# Redesigning a nanobody against a molybdopterin-guanine dinucleotide biosynthesis protein

The starting design is a 122-residue nanobody that sits against a mostly helical surface of a molybdopterin-guanine dinucleotide biosynthesis protein from Actinomycetota. All structures and binding outcomes here are computed predictions, not measurements.

Target sequence: MNPLAEWTRLVCDELAVTDAVDMDEVTRQILVLTREVAHSVDRPAGPVTMYLIGLAAGRSADPAATTAASLATVREMVERWTPAE

Starting nanobody: QVQLQESGGGLVQPGGSLRLSCSASGSGFIPLAMGWYRQALGKQRELVANITSKGEIVYIDSVKGRFTISRDNAKNMVYLQMNSLKPEDTAVYFCNAVVVSLTKKRIIGAYWGQGTQVTVSS

Here is the predicted structure of the unmutated complex.
Amino acid sequence: MNPLAEWTRLVCDELAVTDAVDMDEVTRQILVLTREVAHSVDRPAGPVTMYLIGLAAGRSADPAATTAASLATVREMVERWTPAE
Amino acid sequence: QVQLQESGGGLVQPGGSLRLSCSASGSGFIPLAMGWYRQALGKQRELVANITSKGEIVYIDSVKGRFTISRDNAKNMVYLQMNSLKPEDTAVYFCNAVVVSLTKKRIIGAYWGQGTQVTVSS
Repeated sequence: MNPLAEWTRLVCDELAVTDAVDMDEVTRQILVLTREVAHSVDRPAGPVTMYLIGLAAGRSADPAATTAASLATVREMVERWTPAE
Repeated sequence: QVQLQESGGGLVQPGGSLRLSCSASGSGFIPLAMGWYRQALGKQRELVANITSKGEIVYIDSVKGRFTISRDNAKNMVYLQMNSLKPEDTAVYFCNAVVVSLTKKRIIGAYWGQGTQVTVSS
């Protein structure tokens, strides 16, 4: 088992969020989006954005749908991001 | 200035249908992702459906098969067709949009409408 998969399972269990979303699919999308945000906005924006996506999902009665919508929306925002002058 | 305005709410019996519309007015911008949220009395605002500018759609499980989101990019409109309505769908429905400036080619904000009431009761 790779370290990311093992680590993620342990953290999900400790935080009691094991069945909230499909972690295999979500992890892949998070890694891609984190890289895109870091390159287009700023390196620290990657982790901060992922935290905000998680917060939105945690406040929702449907975390899986909310995560999917948030990832899709943020991806579009990153595609159109340029720094303000 | 960008403004969002919802319409189409009302009172309907269980099993009935309503079609919500949301117009984005203003010039010099385009909407990216648009969505519908709802807020029942005493509850937090929750996602109902989201649609990206490229047509990627997400619904919450409780409305799948009953609600259909669509958009008309030429008119800056987003719609929610609500069929087989249930009392649990009673809420104020809000549309939202993230918008980008055509001249600056960057996000200028996220906007919300004032909401439209949907009431489903026997």

Numbering is sequential along each chain and follows no antibody scheme. In the binder's CDR1 loop, Leu32 and Ala33 together cover target Thr73, Glu76 and Arg80. CDR2 lies over a patch of target alanines, with binder Ser53 hydrogen-bonding to target Glu76 and binder Lys54 pairing with target Glu79. CDR3 touches target Met77, Arg80 and Ala84, while the framework meets target Asp62 and Ala65.

Each trial makes substitutions in the template, the best binder so far.

## Ala33His and Arg106Thr

Does Ala33His with Arg106Thr outperform the template? No, it is predicted to bind far worse. Ala33 rests against target Thr73, where a histidine ring may not fit, and Arg106 touches target Ala84. The variant cannot be placed reliably, so crowding is only an inference.

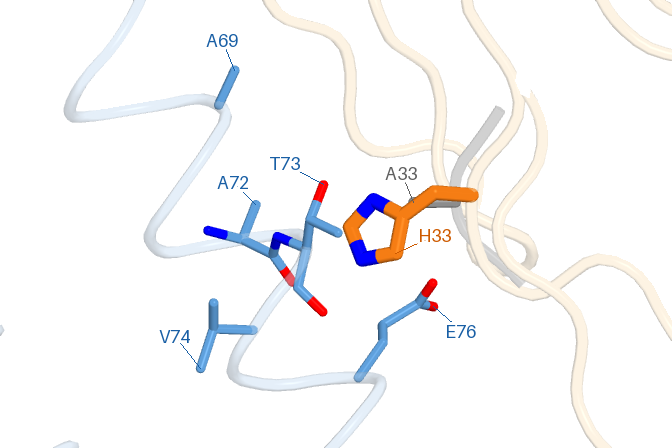
Ala33His laid onto the template's pose, with the old side chain gray, the new one orange, and target residues including Thr73 and Glu76 blue. Here and below, any dashes link polar atoms that lie close in one sampled model; the text follows the consensus of the predictions, so the two can differ.

## Ala33Ser and Ile107Pro

Would Ala33Ser with Ile107Pro be a gain or a loss? A predicted gain, and this variant becomes the template. Ser33 keeps alanine's backbone hydrogen bond to target Glu76, and its small hydroxyl adds bonds to target Thr73 and Glu76, although binder Asn50 loses its bond to that threonine.

Where Ile107 touches only target Met77, Pro107 also reaches target Arg80 and Trp81. Binder Lys105 and Arg106 gain hydrogen bonds to target Thr82, suggesting that proline's rigid ring settles the loop. Neither substitution can be credited alone.

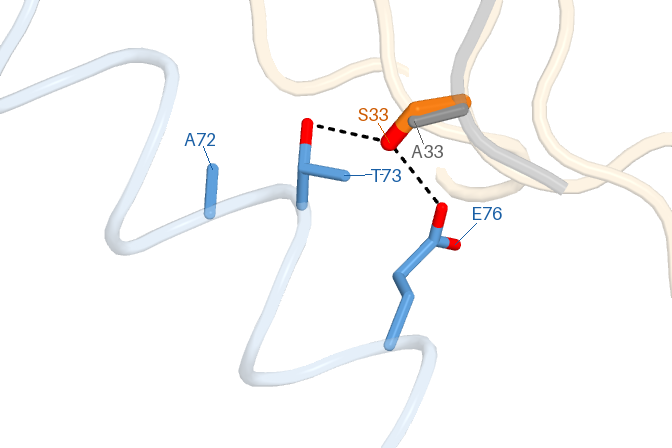
Ala33Ser beside target Ala72, Thr73 and Glu76.

## Ser33Leu and Lys54Phe

Do Ser33Leu and Lys54Phe improve recognition of the target? No, predicted recognition worsens sharply. No dependable pose emerges, but these hydrophobic side chains can reproduce neither serine's hydroxyl bonds nor lysine's salt bridge to target Glu79.

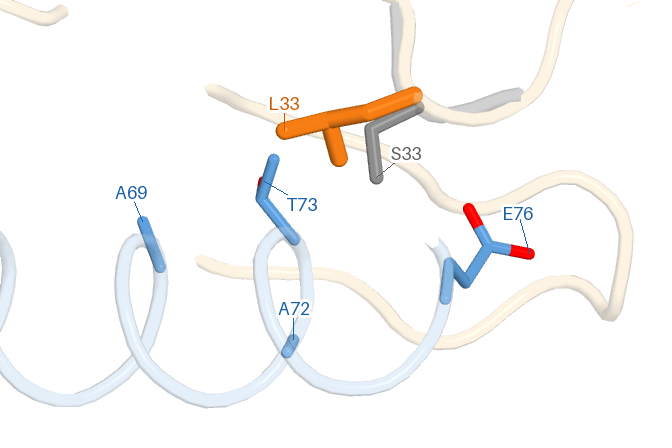
Ser33Leu laid onto the template's pose, near target Ala72, Thr73 and Glu76.

## Ser33Asn and Asn50Ile

True or false: Ser33Asn with Asn50Ile binds about as well as the template? True in the prediction, so the template stays. Asn33 loses the side-chain bond to target Glu76 but keeps the backbone one, along with a bond to target Thr73. Ile50 rests on target Ala69 as asparagine does. These largely preserved contacts may explain the tie.

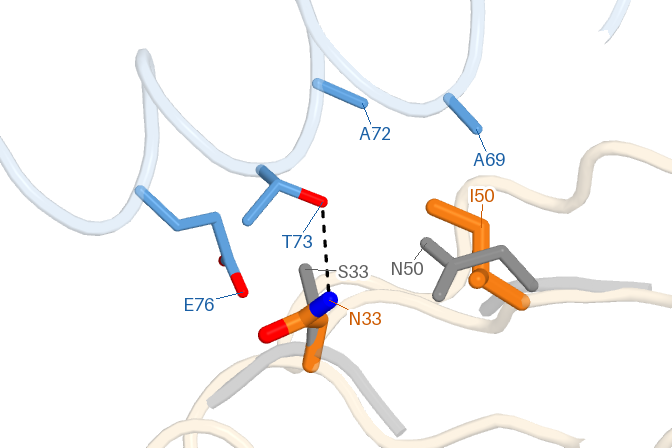
Ser33Asn and Asn50Ile with target Ala69, Ala72, Thr73 and Glu76.

## Lys104His and Arg106Gln

What is the call on Lys104His with Arg106Gln: keep, cut or indifferent? Cut, as predicted binding worsens. Gln106 still touches target Trp81 but loses the longer arginine's contact with target Ala84 and its bond to the target Thr82 backbone. Binder Lys105 also loses its bond there. His104 makes no steady contact, though Lys104 only grazes the target anyway.

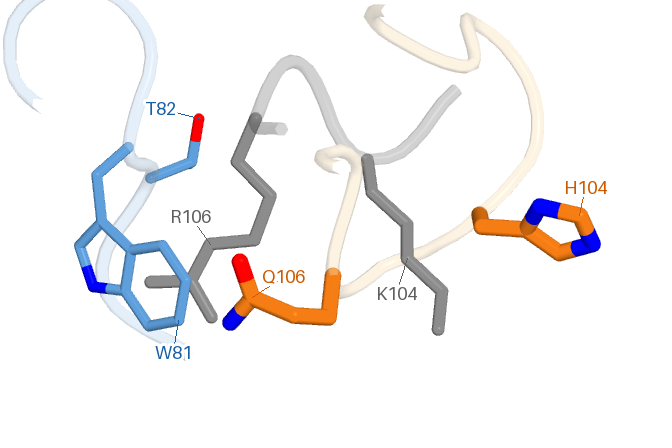
Arg106Gln and Lys104His near target Trp81 and Thr82, with the old binder laid onto the new pose.

## Ile30Ala and Lys105Phe

Is it fair to say that Ile30Ala with Lys105Phe beats the template? No, its modelled binding falls far short. Ala30 gives up a faint contact with target Arg80. Phe105 meets target Glu85, but the backbone bond to target Thr82 disappears and binder Pro107 loses its packing. The aromatic ring may draw CDR3 out of position.

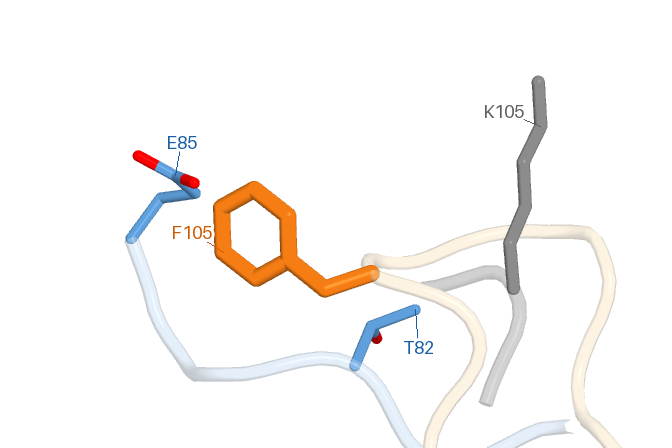
Lys105Phe near target Thr82 and Glu85, with the old binder laid onto the new pose.

## Lys105Gly and Pro107Thr

Is Lys105Gly with Pro107Thr a gain or a loss for binding? A computed loss. Gly105 merely brushes target Thr82, without the backbone bond, and Thr107 leaves proline's place on target Met77, Arg80 and Trp81. Binder Ile108 partly fills in. Adding glycine while removing proline probably loosens the loop.

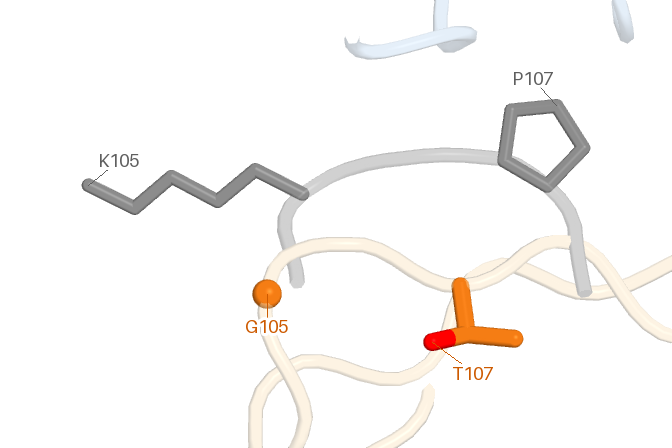
Pro107Thr and Lys105Gly, with the old binder laid onto the new pose and no target residue near enough to draw.

## Leu32Phe and Val100Ile

Do Leu32Phe and Val100Ile confer better recognition? No, it is predicted to be much worse. Phe32 adds target Met77 to leucine's contacts, Ile100 stays on target Arg80, and CDR2 gains hydrogen bonds. However, binder Ser33 loses its backbone bond to target Glu76, and binder Asn50 leaves target Ala69. Extra bulk may shift the fit, though the contacts do not explain so large a drop.

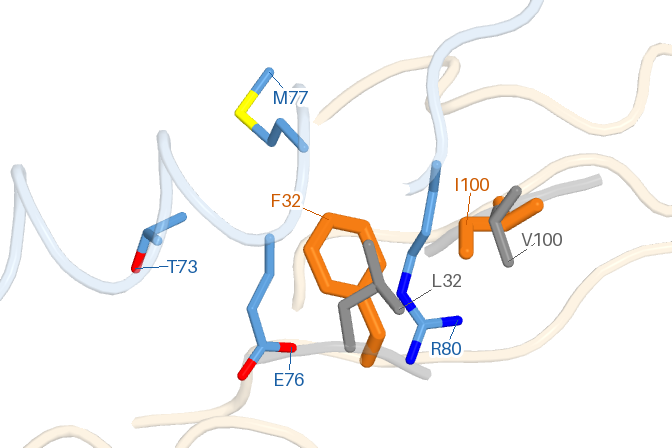
Leu32Phe and Val100Ile with target Thr73, Glu76, Met77 and Arg80.

## Thr103Glu and Lys105Gly

True or false: Thr103Glu with Lys105Gly roughly matches the template? False, as predicted binding is far worse. In the template, Thr103 has no steady contact and Lys105 bonds to target Thr82 through its backbone. Glycine may loosen that backbone, and glutamate may suit this acidic target poorly, but there is no trustworthy pose to support either idea.

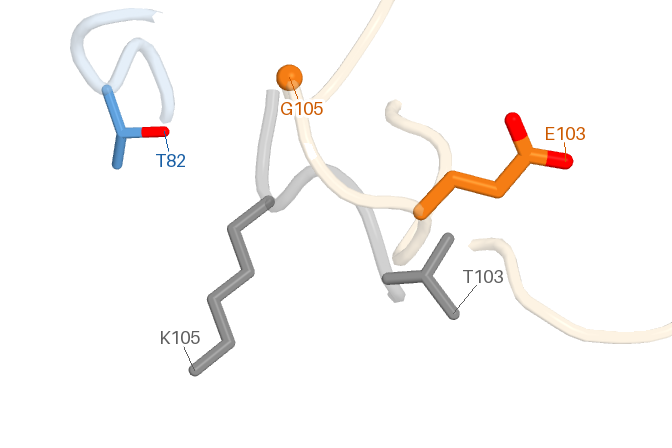
Lys105Gly and Thr103Glu laid onto the template's pose, near target Thr82.

## Leu32Tyr and Pro107Trp

Should Leu32Tyr with Pro107Trp be kept or cut, or does it not matter? Cut, since modelled binding drops steeply. Leu32 and Pro107 both lie against target Arg80, so two large rings could crowd that area. This remains a guess, because the variant's placement is uncertain.

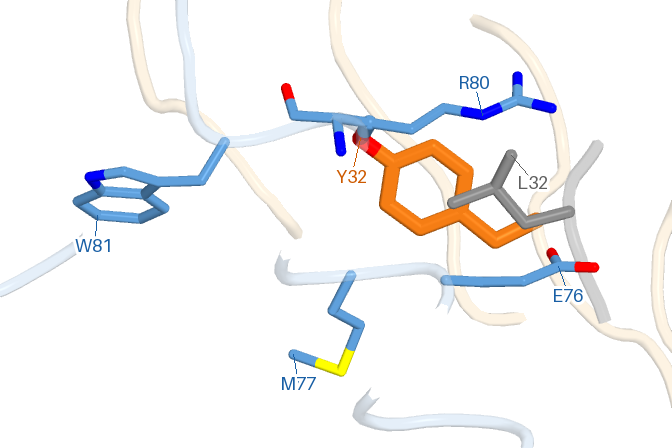
Leu32Tyr with target Glu76, Met77, Arg80 and Trp81.

## Gly28Asn and Ile30Gln

Does Gly28Asn with Ile30Gln outperform the template? Yes, it is predicted to bind better and becomes the new template. Ile30 only grazes target Arg80, whereas Gln30 hydrogen-bonds to it, an amide oxygen being a good partner for arginine. Binder Val98 also gains contact with target Thr73. Position 28 has no steady contact before or after, so Gln30 is the likelier contributor, though it is not tested alone.

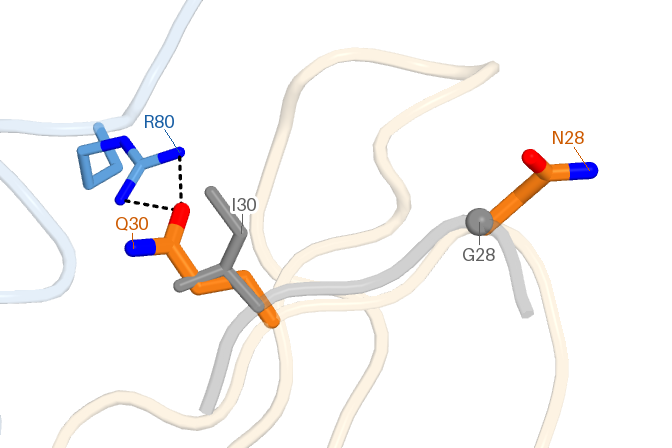
Ile30Gln and Gly28Asn with target Arg80.

## Ser33Leu and Glu56Asp

Would Ser33Leu with Glu56Asp bring a gain or a loss? A large predicted loss. Leu33 touches target Ala72 and Thr73 and keeps the backbone bond to target Glu76, but serine's hydroxyl bonds are gone. The shorter Asp56 loses faint contacts with target Ala72 and Arg75. Binder Thr52 and Val98 also lose some packing, perhaps because leucine props the surfaces apart.

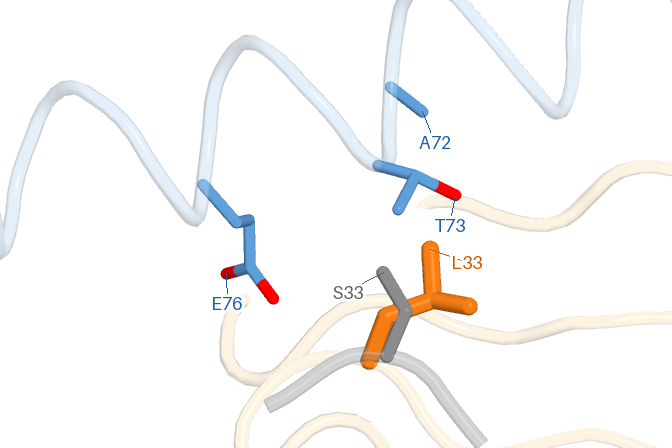
Ser33Leu beside target Ala72, Thr73 and Glu76.

## Val98Ile and Thr103Gly

Does recognition improve with Val98Ile and Thr103Gly? No, computed recognition worsens greatly. Ile98 touches target Thr73 and Met77 as valine does, and position 103 still lacks steady contact. Yet binder Ser33 loses its bond to target Thr73, and binder Pro107 leaves target Met77. Either the added bulk or glycine's flexibility could be responsible.

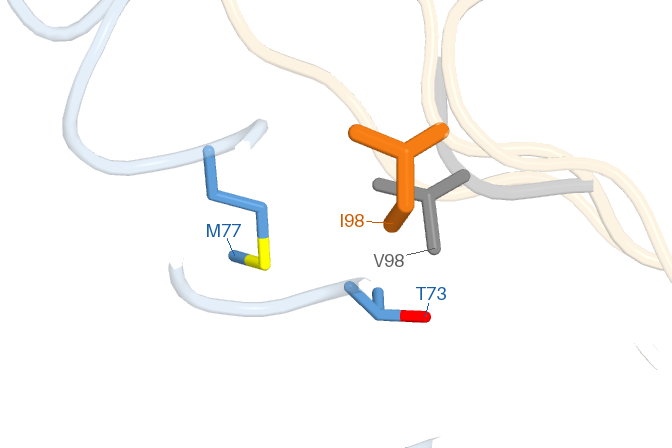
Val98Ile with target Thr73 and Met77.

## Lys105Gly and Pro107Thr on the current template

True or false: Lys105Gly with Pro107Thr binds about as well as the template that now carries Asn28 and Gln30? False, as it is expected to bind far worse. Thr107 again loses proline's packing, and binder positions 105 and 106 lose their bonds to target Thr82. This time binder Val100 also leaves target Arg80.

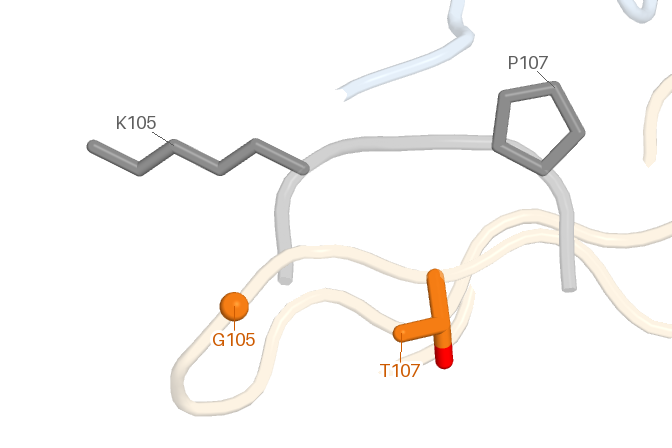
Pro107Thr and Lys105Gly, with the old binder laid onto the new pose and no target residue within drawing range.

## Leu32Ile and Ser53Tyr

What is the call on Leu32Ile with Ser53Tyr: keep, cut or indifferent? Indifferent, as predicted binding is about flat, and the template stays. Ile32 preserves leucine's contacts. Target Glu76 loses its bonds to binder Ser33 and the side chain at binder position 53, but gains others to binder Thr52 and Lys54, which may compensate.

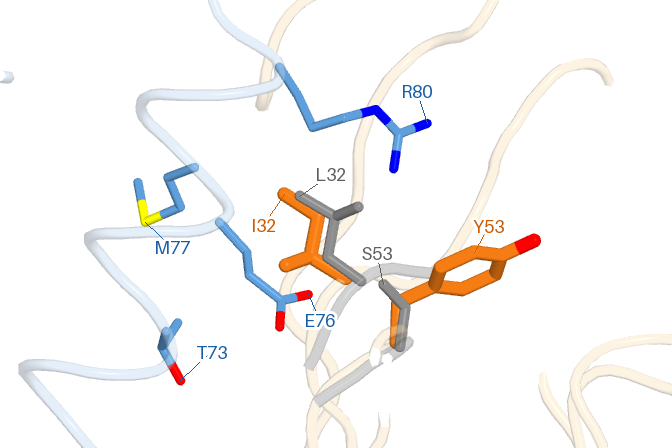
Leu32Ile and Ser53Tyr with target Thr73, Glu76, Met77 and Arg80.

## Ser33Asn and Val100Gln

Does Ser33Asn with Val100Gln surpass the template? No, its predicted binding is far weaker. Asn33 again lacks serine's side-chain bond to target Glu76. Gln100 keeps valine's contact with target Arg80 and adds a hydrogen bond, but binder Gln30 loses its own, and CDR2 loses some packing. Since Asn33 is tolerated alongside Ile50, the glutamines competing for the arginine is a plausible cause.

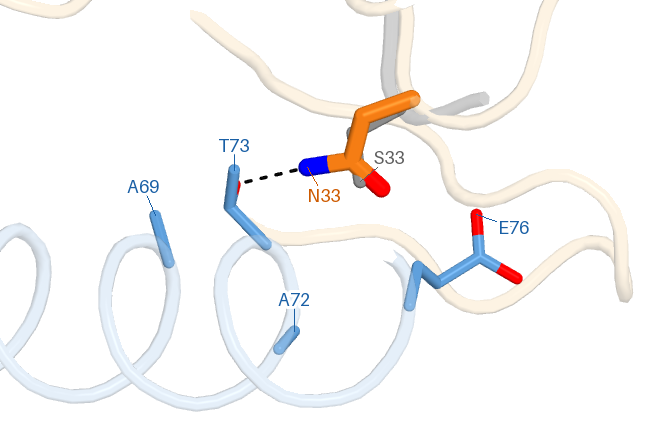
Ser33Asn beside target Ala69, Ala72, Thr73 and Glu76.

## The resulting design

The best design carries Gly28Asn, Ile30Gln, Ala33Ser and Ile107Pro. It is predicted to bind far better than the start, with moderate confidence in the modelled interface.

Final sequence: QVQLQESGGGLVQPGGSLRLSCSASGSNFQPLSMGWYRQALGKQRELVANITSKGEIVYIDSVKGRFTISRDNAKNMVYLQMNSLKPEDTAVYFCNAVVVSLTKKRPIGAYWGQGTQVTVSS

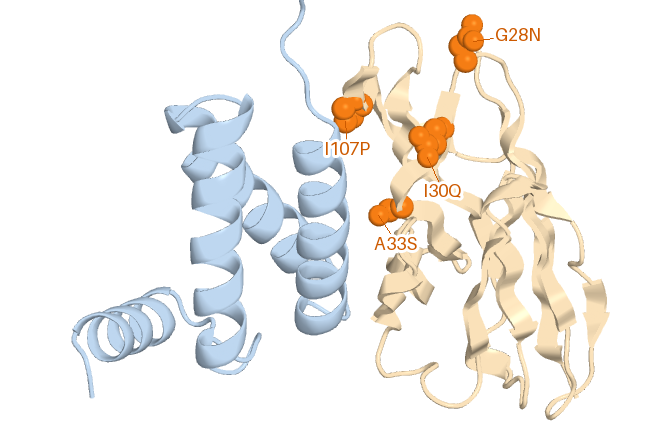
The whole final complex, with the target pale blue, the binder pale orange and the substituted side chains as orange spheres.

## What this target wants

Because substitutions come in pairs, preferences at single positions are inferences. Along the target helix, the predictions favor a small polar side chain at binder position 33, best serine, facing target Thr73 and Glu76. Around target Met77 and Arg80, they favor binder leucine or isoleucine at 32, valines at 98 and 100, and a hydrogen-bonding glutamine at 30. The best design also retains CDR2's cover of the target alanines and binder Lys54's salt bridge to target Glu79.

Near target Trp81 and Thr82, the predictions favor binder Lys105, Arg106 and Pro107, which combine hydrogen bonds with rigid packing. They disfavor leucine or histidine at binder position 33, aromatic rings at 32, larger replacements for the two valines, and substitutions that loosen or displace CDR3.